Fitting a nanobody to a NUDIX hydrolase

How does a binder settle onto a surface where oily and charged groups sit side by side? This site on a NUDIX hydrolase from Polyangium mixes aromatic rings and leucines with arginines and carboxylates, and covering the former risks cutting the latter off from water. Every structure and change in binding here is computed, and none has been confirmed by measurement.

The target is: MKRFVRVIIRTTQGRFLVLRELSRPWWNFPGGKVERDESPIEAARRELMEEVGLDVEPAELELIDHGVFDVRGVAWEGFFYFAHHVRGEAKPREGEDVVSLSWSTLEELSSLASLPGLLEDVARLVQTRGPSTRQR

The starting nanobody is: QVQLVETGGGLVQAGGSLRLSCAASGNLSGMNVRGWFRQAPGKQRELVAAIRNSGGTGYADSVKGRFTISRDNTKGSVYLQMNSLKPEDTAVYYCAAYNPWLDSEEDDYWGRGTQVTVSS

The predicted pose of the binder on its target:
């Protein structure tokens, strides 16, 4: 079974970290495939550092949603984490395929047409949590 | 095996209308979004409109108010009604079925595209 992770990060002003990669024409939360020798939590930590340069402790990652998908006859397991606290300043990392970052409001997430309401639905799951970062 | 086939493209005068259709066959399980994308010569492929299996829709700013995506749940066909067409809408239009949480384009299904040409 293949696995992927997505990590939700929210500012004090209710903005969410999304990024866009060269290979895909839409915005997404940071994340990616879980590698064969790592746990979903290890993948979430690795992807955050690789893509945007943010560090997070394993204890600060909360699983907020989980699903299984049949994609082209292959079972995929998805893990959606909220990061209760992250360290560092988010920026695209050189040598990665990340083209740009955005700190997006719920309204902006709902208007990201390639993912109609999908990002917003996940972001709403963490509306009652405190912020991941002091960044506004 | 999955196949997506676009029809309805062609040449139209500015201000005119076209309706694109995307027929789907095979198992689209796990693909929770259907969308229309377009690519003009020398430009990157861009999203035009998308629709969730649950019916929620989204549009690129450049087409809001002019284009409408819809789905026939019985047939599994997806449509793009294009009104008030502009020369800037000239492109090859592709339909796709995808799960946006996955990173790789290899996991998506794409049609081969249909040409839309809008003359001034």
């Amino acid at each position: 079974m293949k696995r992927f992770v997505r990590v939700i990060i929210r500012t004090t002003q209710g903005r969410f970290l999304v990024l866009r990669e060269l290979s895909r024409p839409w915005w997404n939360f940071p994340g990616g495939k879980v590698e064969r020798d790592e746990s979903p939590i290890e993948a979430a930590r690795r992807e955050l550092m690789e893509e945007v340069g943010l560090d997070v402790e394993p204890a600060e990652l909360e699983l907020i949603d989980h699903g299984v998908f049949d994609v082209r006859g292959v079972a995929w397991e998805g893990f959606f984490y909220f990061a209760h606290h992250v360290r560092g300043e988010a920026k695209p990392r050189e040598g990665e395929d990340v083209v740009s970052l955005s700190w997006s409001t719920l309204e902006e997430l709902s208007s990201l047409a390639s993912l109609p309401g999908l990002l917003e639905d996940v972001a709403r799951l963490v509306q009652t949590r405190g912020p991941s970062t002091r960044q506004r | 095996q999955v196949q997506l086939v676009e029809t309805g493209g062609g040449l139209v005068q500015a201000g005119g209308s076209l309706r694109l259709s995307c027929a789907a066959s095979g198992n689209l399980s796990g693909m929770n979004v259907r969308g229309w994308f377009r690519q003009a010569p020398g430009k990157q492929r861009e999203l035009v409109a998308a629709i969730r299996n649950s019916g929620g829709t989204g549009y690129a700013d450049s087409v809001k108010g002019r284009f409408t995506i819809s789905r026939d749940n019985t047939k599994g066909s997806v449509y793009l009604q294009m009104n008030s067409l502009k020369p800037e809408d000239t492109a090859v239009y592709y339909c796709a079925a995808y799960n946006p949480w996955l990173d790789s384009e290899e996991d998506d299904y794409w049609g081969r595209g249909t040409q839309v040409t809008v003359s001034s």

Numbering runs sequentially along each chain rather than following an antibody scheme. Each design modifies the current lead, the best so far.

We begin with Arg52Ser in the binder's CDR2 loop, where the arginine lies against the target's Pro116 and Leu118 and forms a salt bridge with Asp121. Should it be adopted, the target is predicted to be held more tightly. Serine loses the bridge and only grazes the other two residues, so the contacts don't explain the gain. This becomes the current lead.

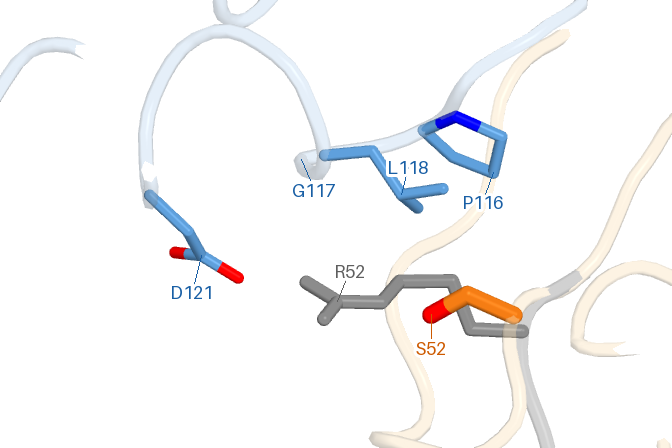
Arg52Ser near target Pro116, Leu118 and Asp121, with the old side chain gray, the new one orange and target residues blue. Here and below, any dashes link polar atoms that lie close in one sampled model; the description keeps to bonds found in a majority of the models.

Gly58Ile replaces a CDR2 glycine that skims the target's Ala113 and Pro116. Once it is in place, the binder is expected to bind more loosely. Isoleucine rests on target Ser114 and Pro116, but the binder's framework Leu47 loses its hold on that loop, perhaps displaced by the added bulk.

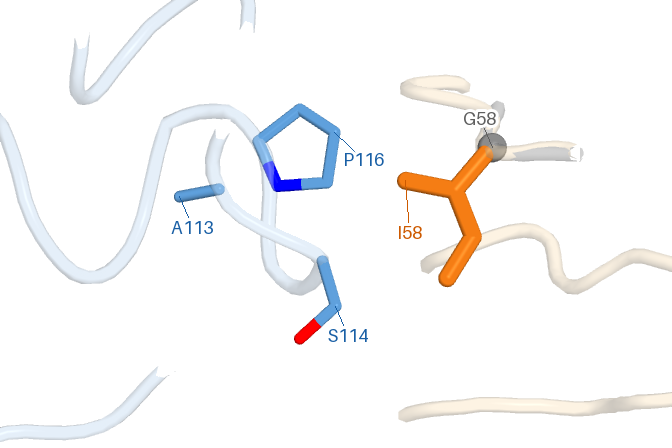
Gly58Ile near target Ala113, Ser114 and Pro116, with the old binder laid onto the new pose.

In CDR1, Gly30Arg changes a residue that shares a backbone-to-backbone hydrogen bond with the target's Asp70. By prediction, this variant should bind far less tightly than the current lead. Arginine leans on Asp70, but that bond disappears, as does one from the binder's Asn27. Glycine may permit a loop shape that both bonds need.

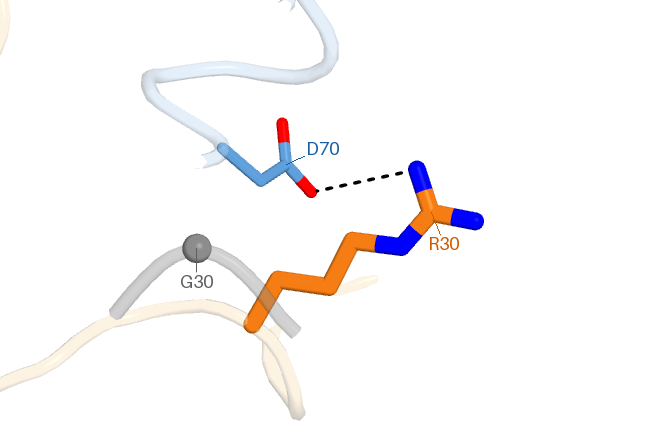
Gly30Arg beside target Asp70.

Gly58Leu returns to the glycine at the edge of target Ala113 and Pro116. When you put it into the binder, predicted affinity falls. Like isoleucine, leucine reaches target Ser114 and Pro116 while the binder's Leu47 leaves target Ala113, again suggesting that bulk here disturbs the neighbors.

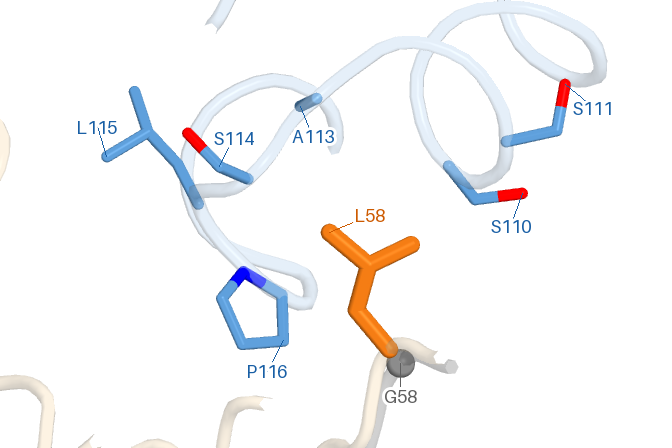
Gly58Leu near target Ala113, Ser114 and Pro116.

Now Gly56Ser and Tyr98Ile come together. The CDR2 glycine brushes target Pro116, while the CDR3 tyrosine lies on target Trp26 and hydrogen-bonds to the backbone of Ser114. The bottom line is improved predicted binding. Serine sits more fully on Pro116, isoleucine keeps Trp26 without the hydrogen bond, and the binder's Asn99 gains target Val71. Closer packing may be responsible, though neither substitution can be credited alone. Both join the current lead.

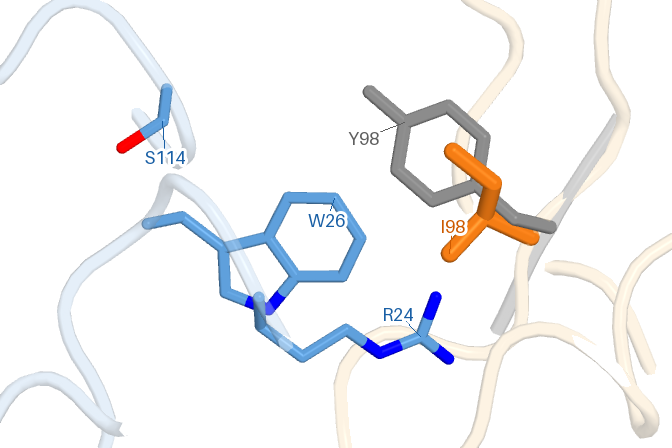
Tyr98Ile near target Arg24, Trp26 and Ser114.

Trp101Leu alters a CDR3 residue surrounded by the target's Phe4, Arg6, Asn28, Phe29, Phe69, Phe80, Leu118, Leu119 and Val122, with its backbone hydrogen-bonded to Arg6. Should we adopt it, the modelled hold will be far weaker. Leucine keeps the bond but packs against only Phe4, Phe80 and Leu118, probably leaving much of this largely hydrophobic pocket empty.

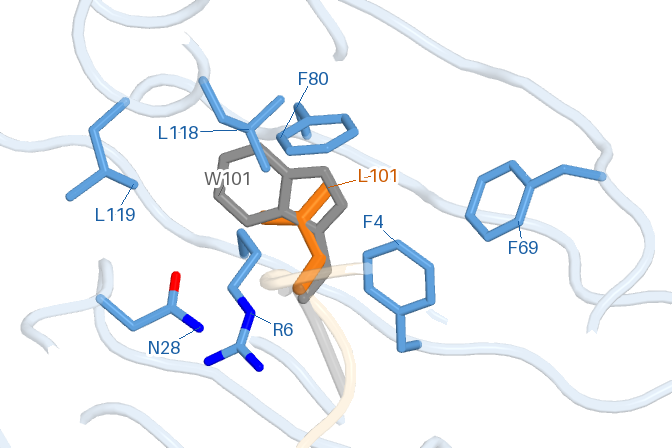
Trp101Leu among target Phe4, Arg6, Phe80 and Leu118.

Trp101Asn puts a small amide in place of the same pocket tryptophan. With this change made, the binder is predicted to bind much more loosely. Asparagine hydrogen-bonds to target Arg6 and Asn28, yet packs only against Phe4. Polar bonds apparently cannot repay the loss of so much buried surface.

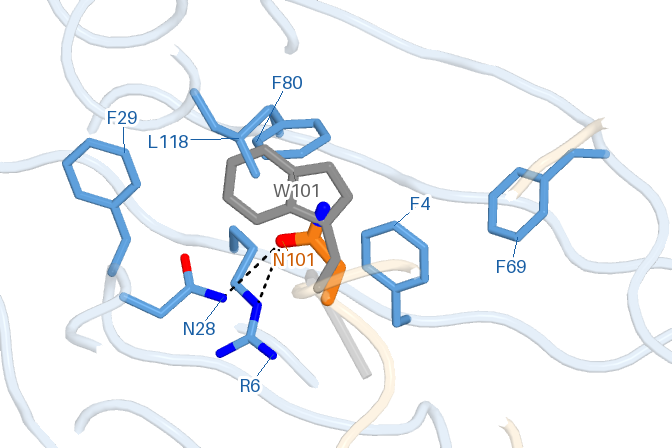
Trp101Asn among target Phe4, Arg6 and Asn28.

Next door, Leu102Trp replaces a leucine nestled against target Phe4, Val71 and Trp76, its backbone bonded to Arg24. The variant is expected to bind far less tightly than the current lead. Tryptophan keeps all this and adds target Phe69, but the binder's Asn99 loses target Val71 and its Asp103 loses a backbone bond to target Ser23. The large ring may push the loop out of position.

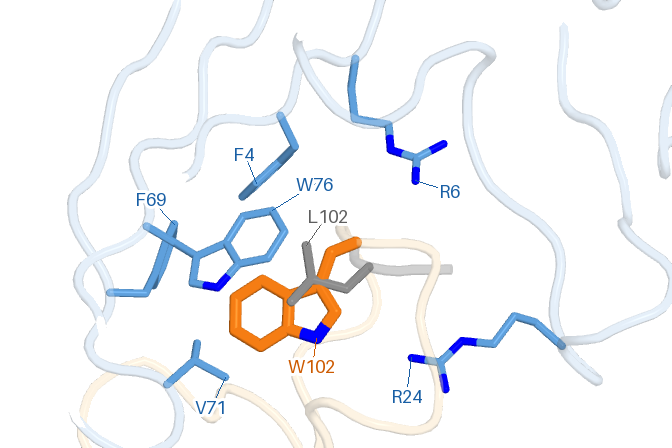
Leu102Trp near target Phe4, Phe69, Val71 and Trp76.

Trp101Lys exchanges the tryptophan among the target's phenylalanines and leucines for a flexible cation. When you make this substitution, computed affinity falls sharply. Lysine reaches only target Phe4, Phe69 and Leu118, and the backbone bond to Arg6 goes. Poor filling is again a likely cause, perhaps compounded by positive charge near that arginine.

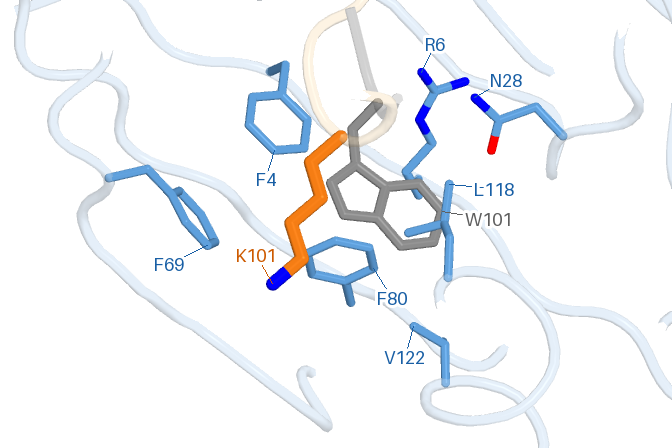
Trp101Lys among target Phe4, Arg6, Phe69 and Leu118.

Gly30Leu with Tyr59Asn changes both the glycine bonded to target Asp70 and a CDR2 tyrosine with no lasting target contact. The predicted verdict is poorer binding. Leucine finds no stable partner, and asparagine just grazes target Leu112. The CDR1 bonds to Asp70 vanish as they did with arginine, which points toward position 30, although the pair cannot be separated.

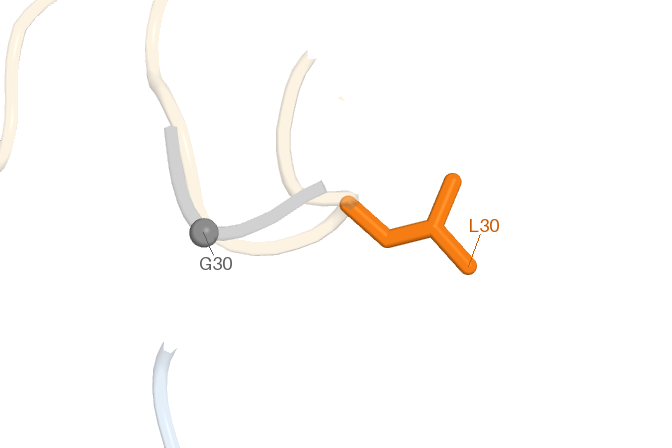
Gly30Leu, with the old binder laid onto the new pose and no target residue near enough to draw.

Asp103Gly removes a CDR3 carboxylate that pairs with target Arg6 but also lies near the like-charged Glu21. Should it be adopted, we expect the target to be held more weakly. Glycine retains the backbone bond to target Ser23 and loses the salt bridge. That attraction seems to outweigh the repulsion, though added flexibility could also matter.

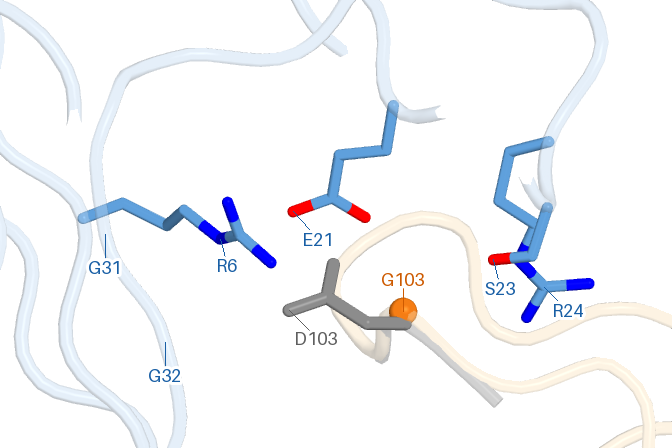
Asp103Gly near target Arg6, Glu21 and Ser23.

Further along CDR3, Asp108Glu lengthens a residue that has a salt bridge to target Arg24 and a backbone bond to Arg72. Once it is introduced, modelled binding is far looser. Glutamate keeps both and touches target Trp26, but the binder's Leu102 and Asp103 lose their backbone bonds to target Arg24 and Ser23. One extra methylene may be enough to shift the loop.

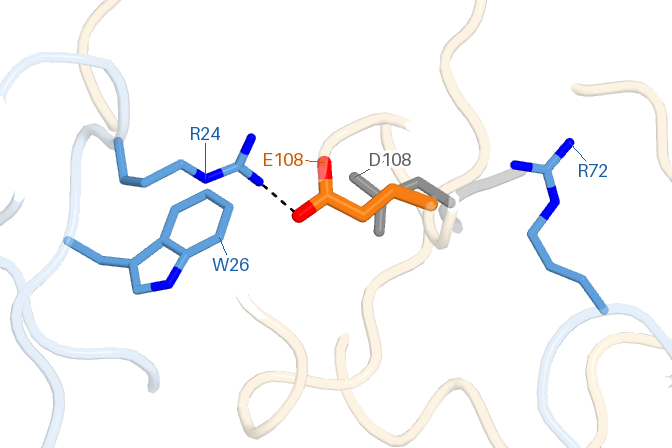
Asp108Glu near target Arg24, Trp26 and Arg72.

Leu102Phe revisits the leucine against target Phe4, Val71 and Trp76. This variant is predicted to bind much less tightly than the current lead. Phenylalanine has the same partners, so the contacts offer no explanation. Taken with tryptophan, it suggests that aromatic rings fit this spot poorly.

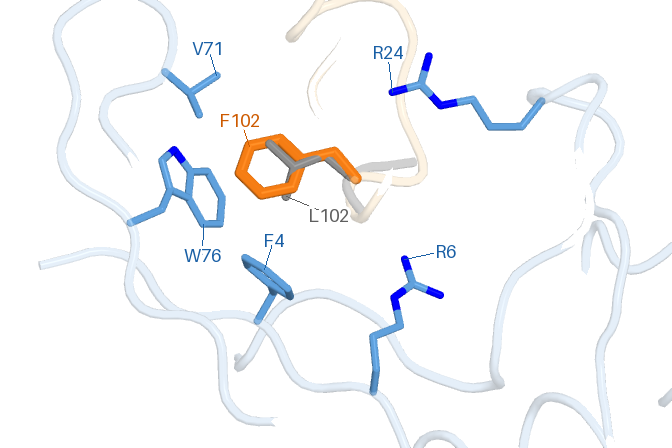
Leu102Phe near target Phe4, Val71 and Trp76.

In CDR2, Ser54Lys replaces a serine that scarcely reaches target Asp121. When you put it in, predicted affinity stays about level. Lysine forms a salt bridge with Asp121, but the cost of ordering and desolvating it may cancel the benefit. The current lead keeps serine.

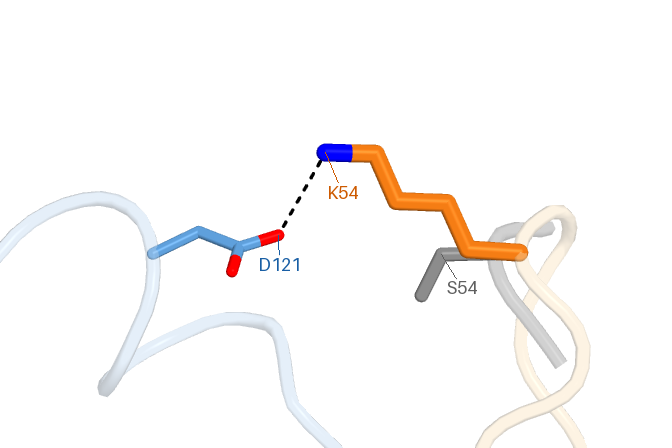
Ser54Lys beside target Asp121.

Asp108Arg reverses the charge of the aspartate paired with target Arg24. The bottom line is poorer computed binding. Arginine gives up that pairing, bonds to the backbone of target Ser23 and rests on Trp26, while the binder's Asp103 loses its links to target Arg6 and Ser23. Since glutamate keeps the charge and fares worse still, length probably matters here.

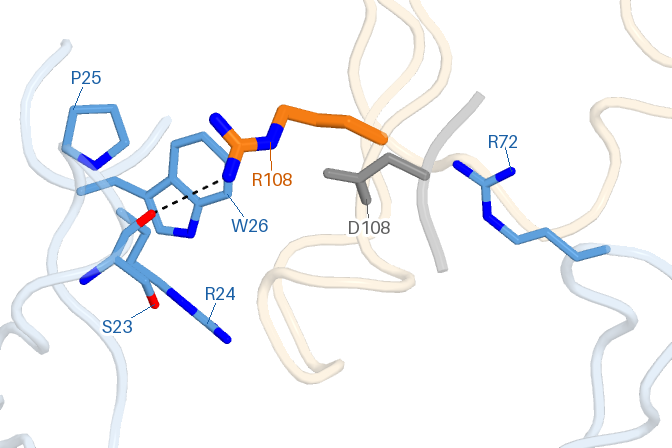
Asp108Arg near target Ser23, Arg24 and Trp26.

Pro100Phe changes a CDR3 proline that sits on target Leu115 and Leu118, with backbone bonds to Trp26 and Asn28. Should it be adopted, the predicted grip will be tighter. Phenylalanine loses the Trp26 bond, keeps the other contacts, and packs against target Trp26, Asn28 and Leu119 as well, probably filling space that proline leaves open. It enters the current lead.

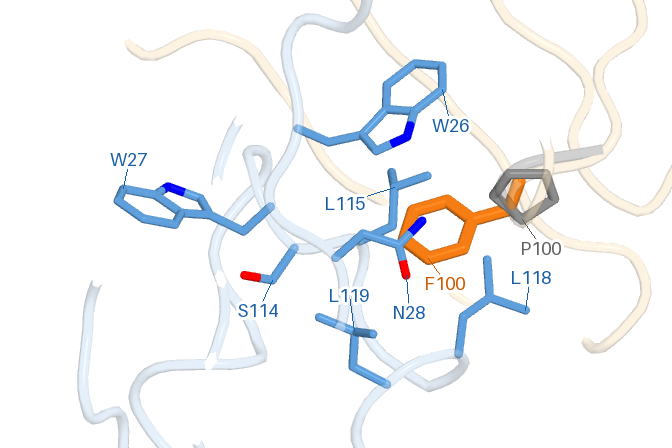
Pro100Phe among target Trp26, Asn28, Leu115, Leu118 and Leu119.

Tyr109Gly removes a CDR3 ring lying against target Arg72. Once the ring is gone, the binder is expected to bind much as before. Glycine hardly meets Arg72, but the binder's Val2 and Met31 now do, which may compensate. The current lead keeps tyrosine.

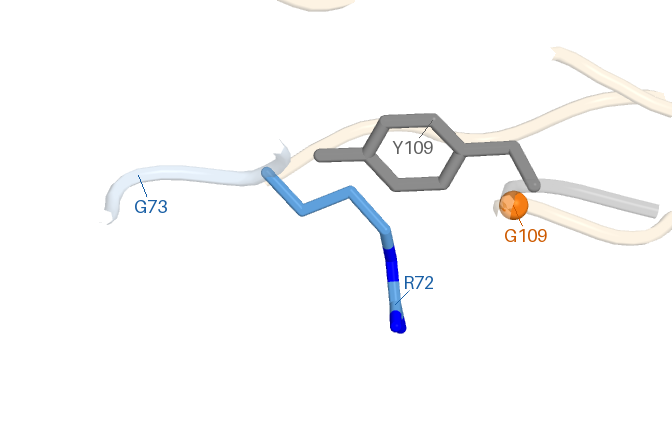
Tyr109Gly near target Arg72 and Gly73.

The best design overall carries Arg52Ser, Gly56Ser, Tyr98Ile and Pro100Phe. Its interface is modelled with confidence, and it is predicted to bind far better than the starting nanobody.

Its sequence is: QVQLVETGGGLVQAGGSLRLSCAASGNLSGMNVRGWFRQAPGKQRELVAAISNSGSTGYADSVKGRFTISRDNTKGSVYLQMNSLKPEDTAVYYCAAINFWLDSEEDDYWGRGTQVTVSS

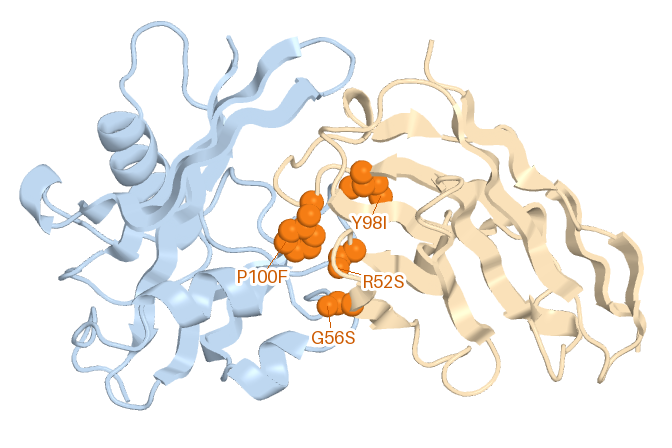
The final complex, with the target pale blue, the binder pale orange and side chains that differ from the start as orange spheres.

So what does this target want? The predictions favor an interface carried by CDR3: phenylalanine at 100 against the target's leucines, tryptophan filling the pocket at 101, and leucine rather than an aromatic ring at 102. They favor aspartates at binder positions 103 and 108, facing target Arg6 and Arg24, and glycine at binder position 30 beside target Asp70. Serine at binder position 52 is preferred to arginine, and serine at 56 with isoleucine at 98 helps as a pair, while 54 and 109 tolerate the changes tried. They count against bulk at 58, smaller side chains at 101 and longer ones at 108, and they warn against buying a new contact at the price of the loops' backbone hydrogen bonds.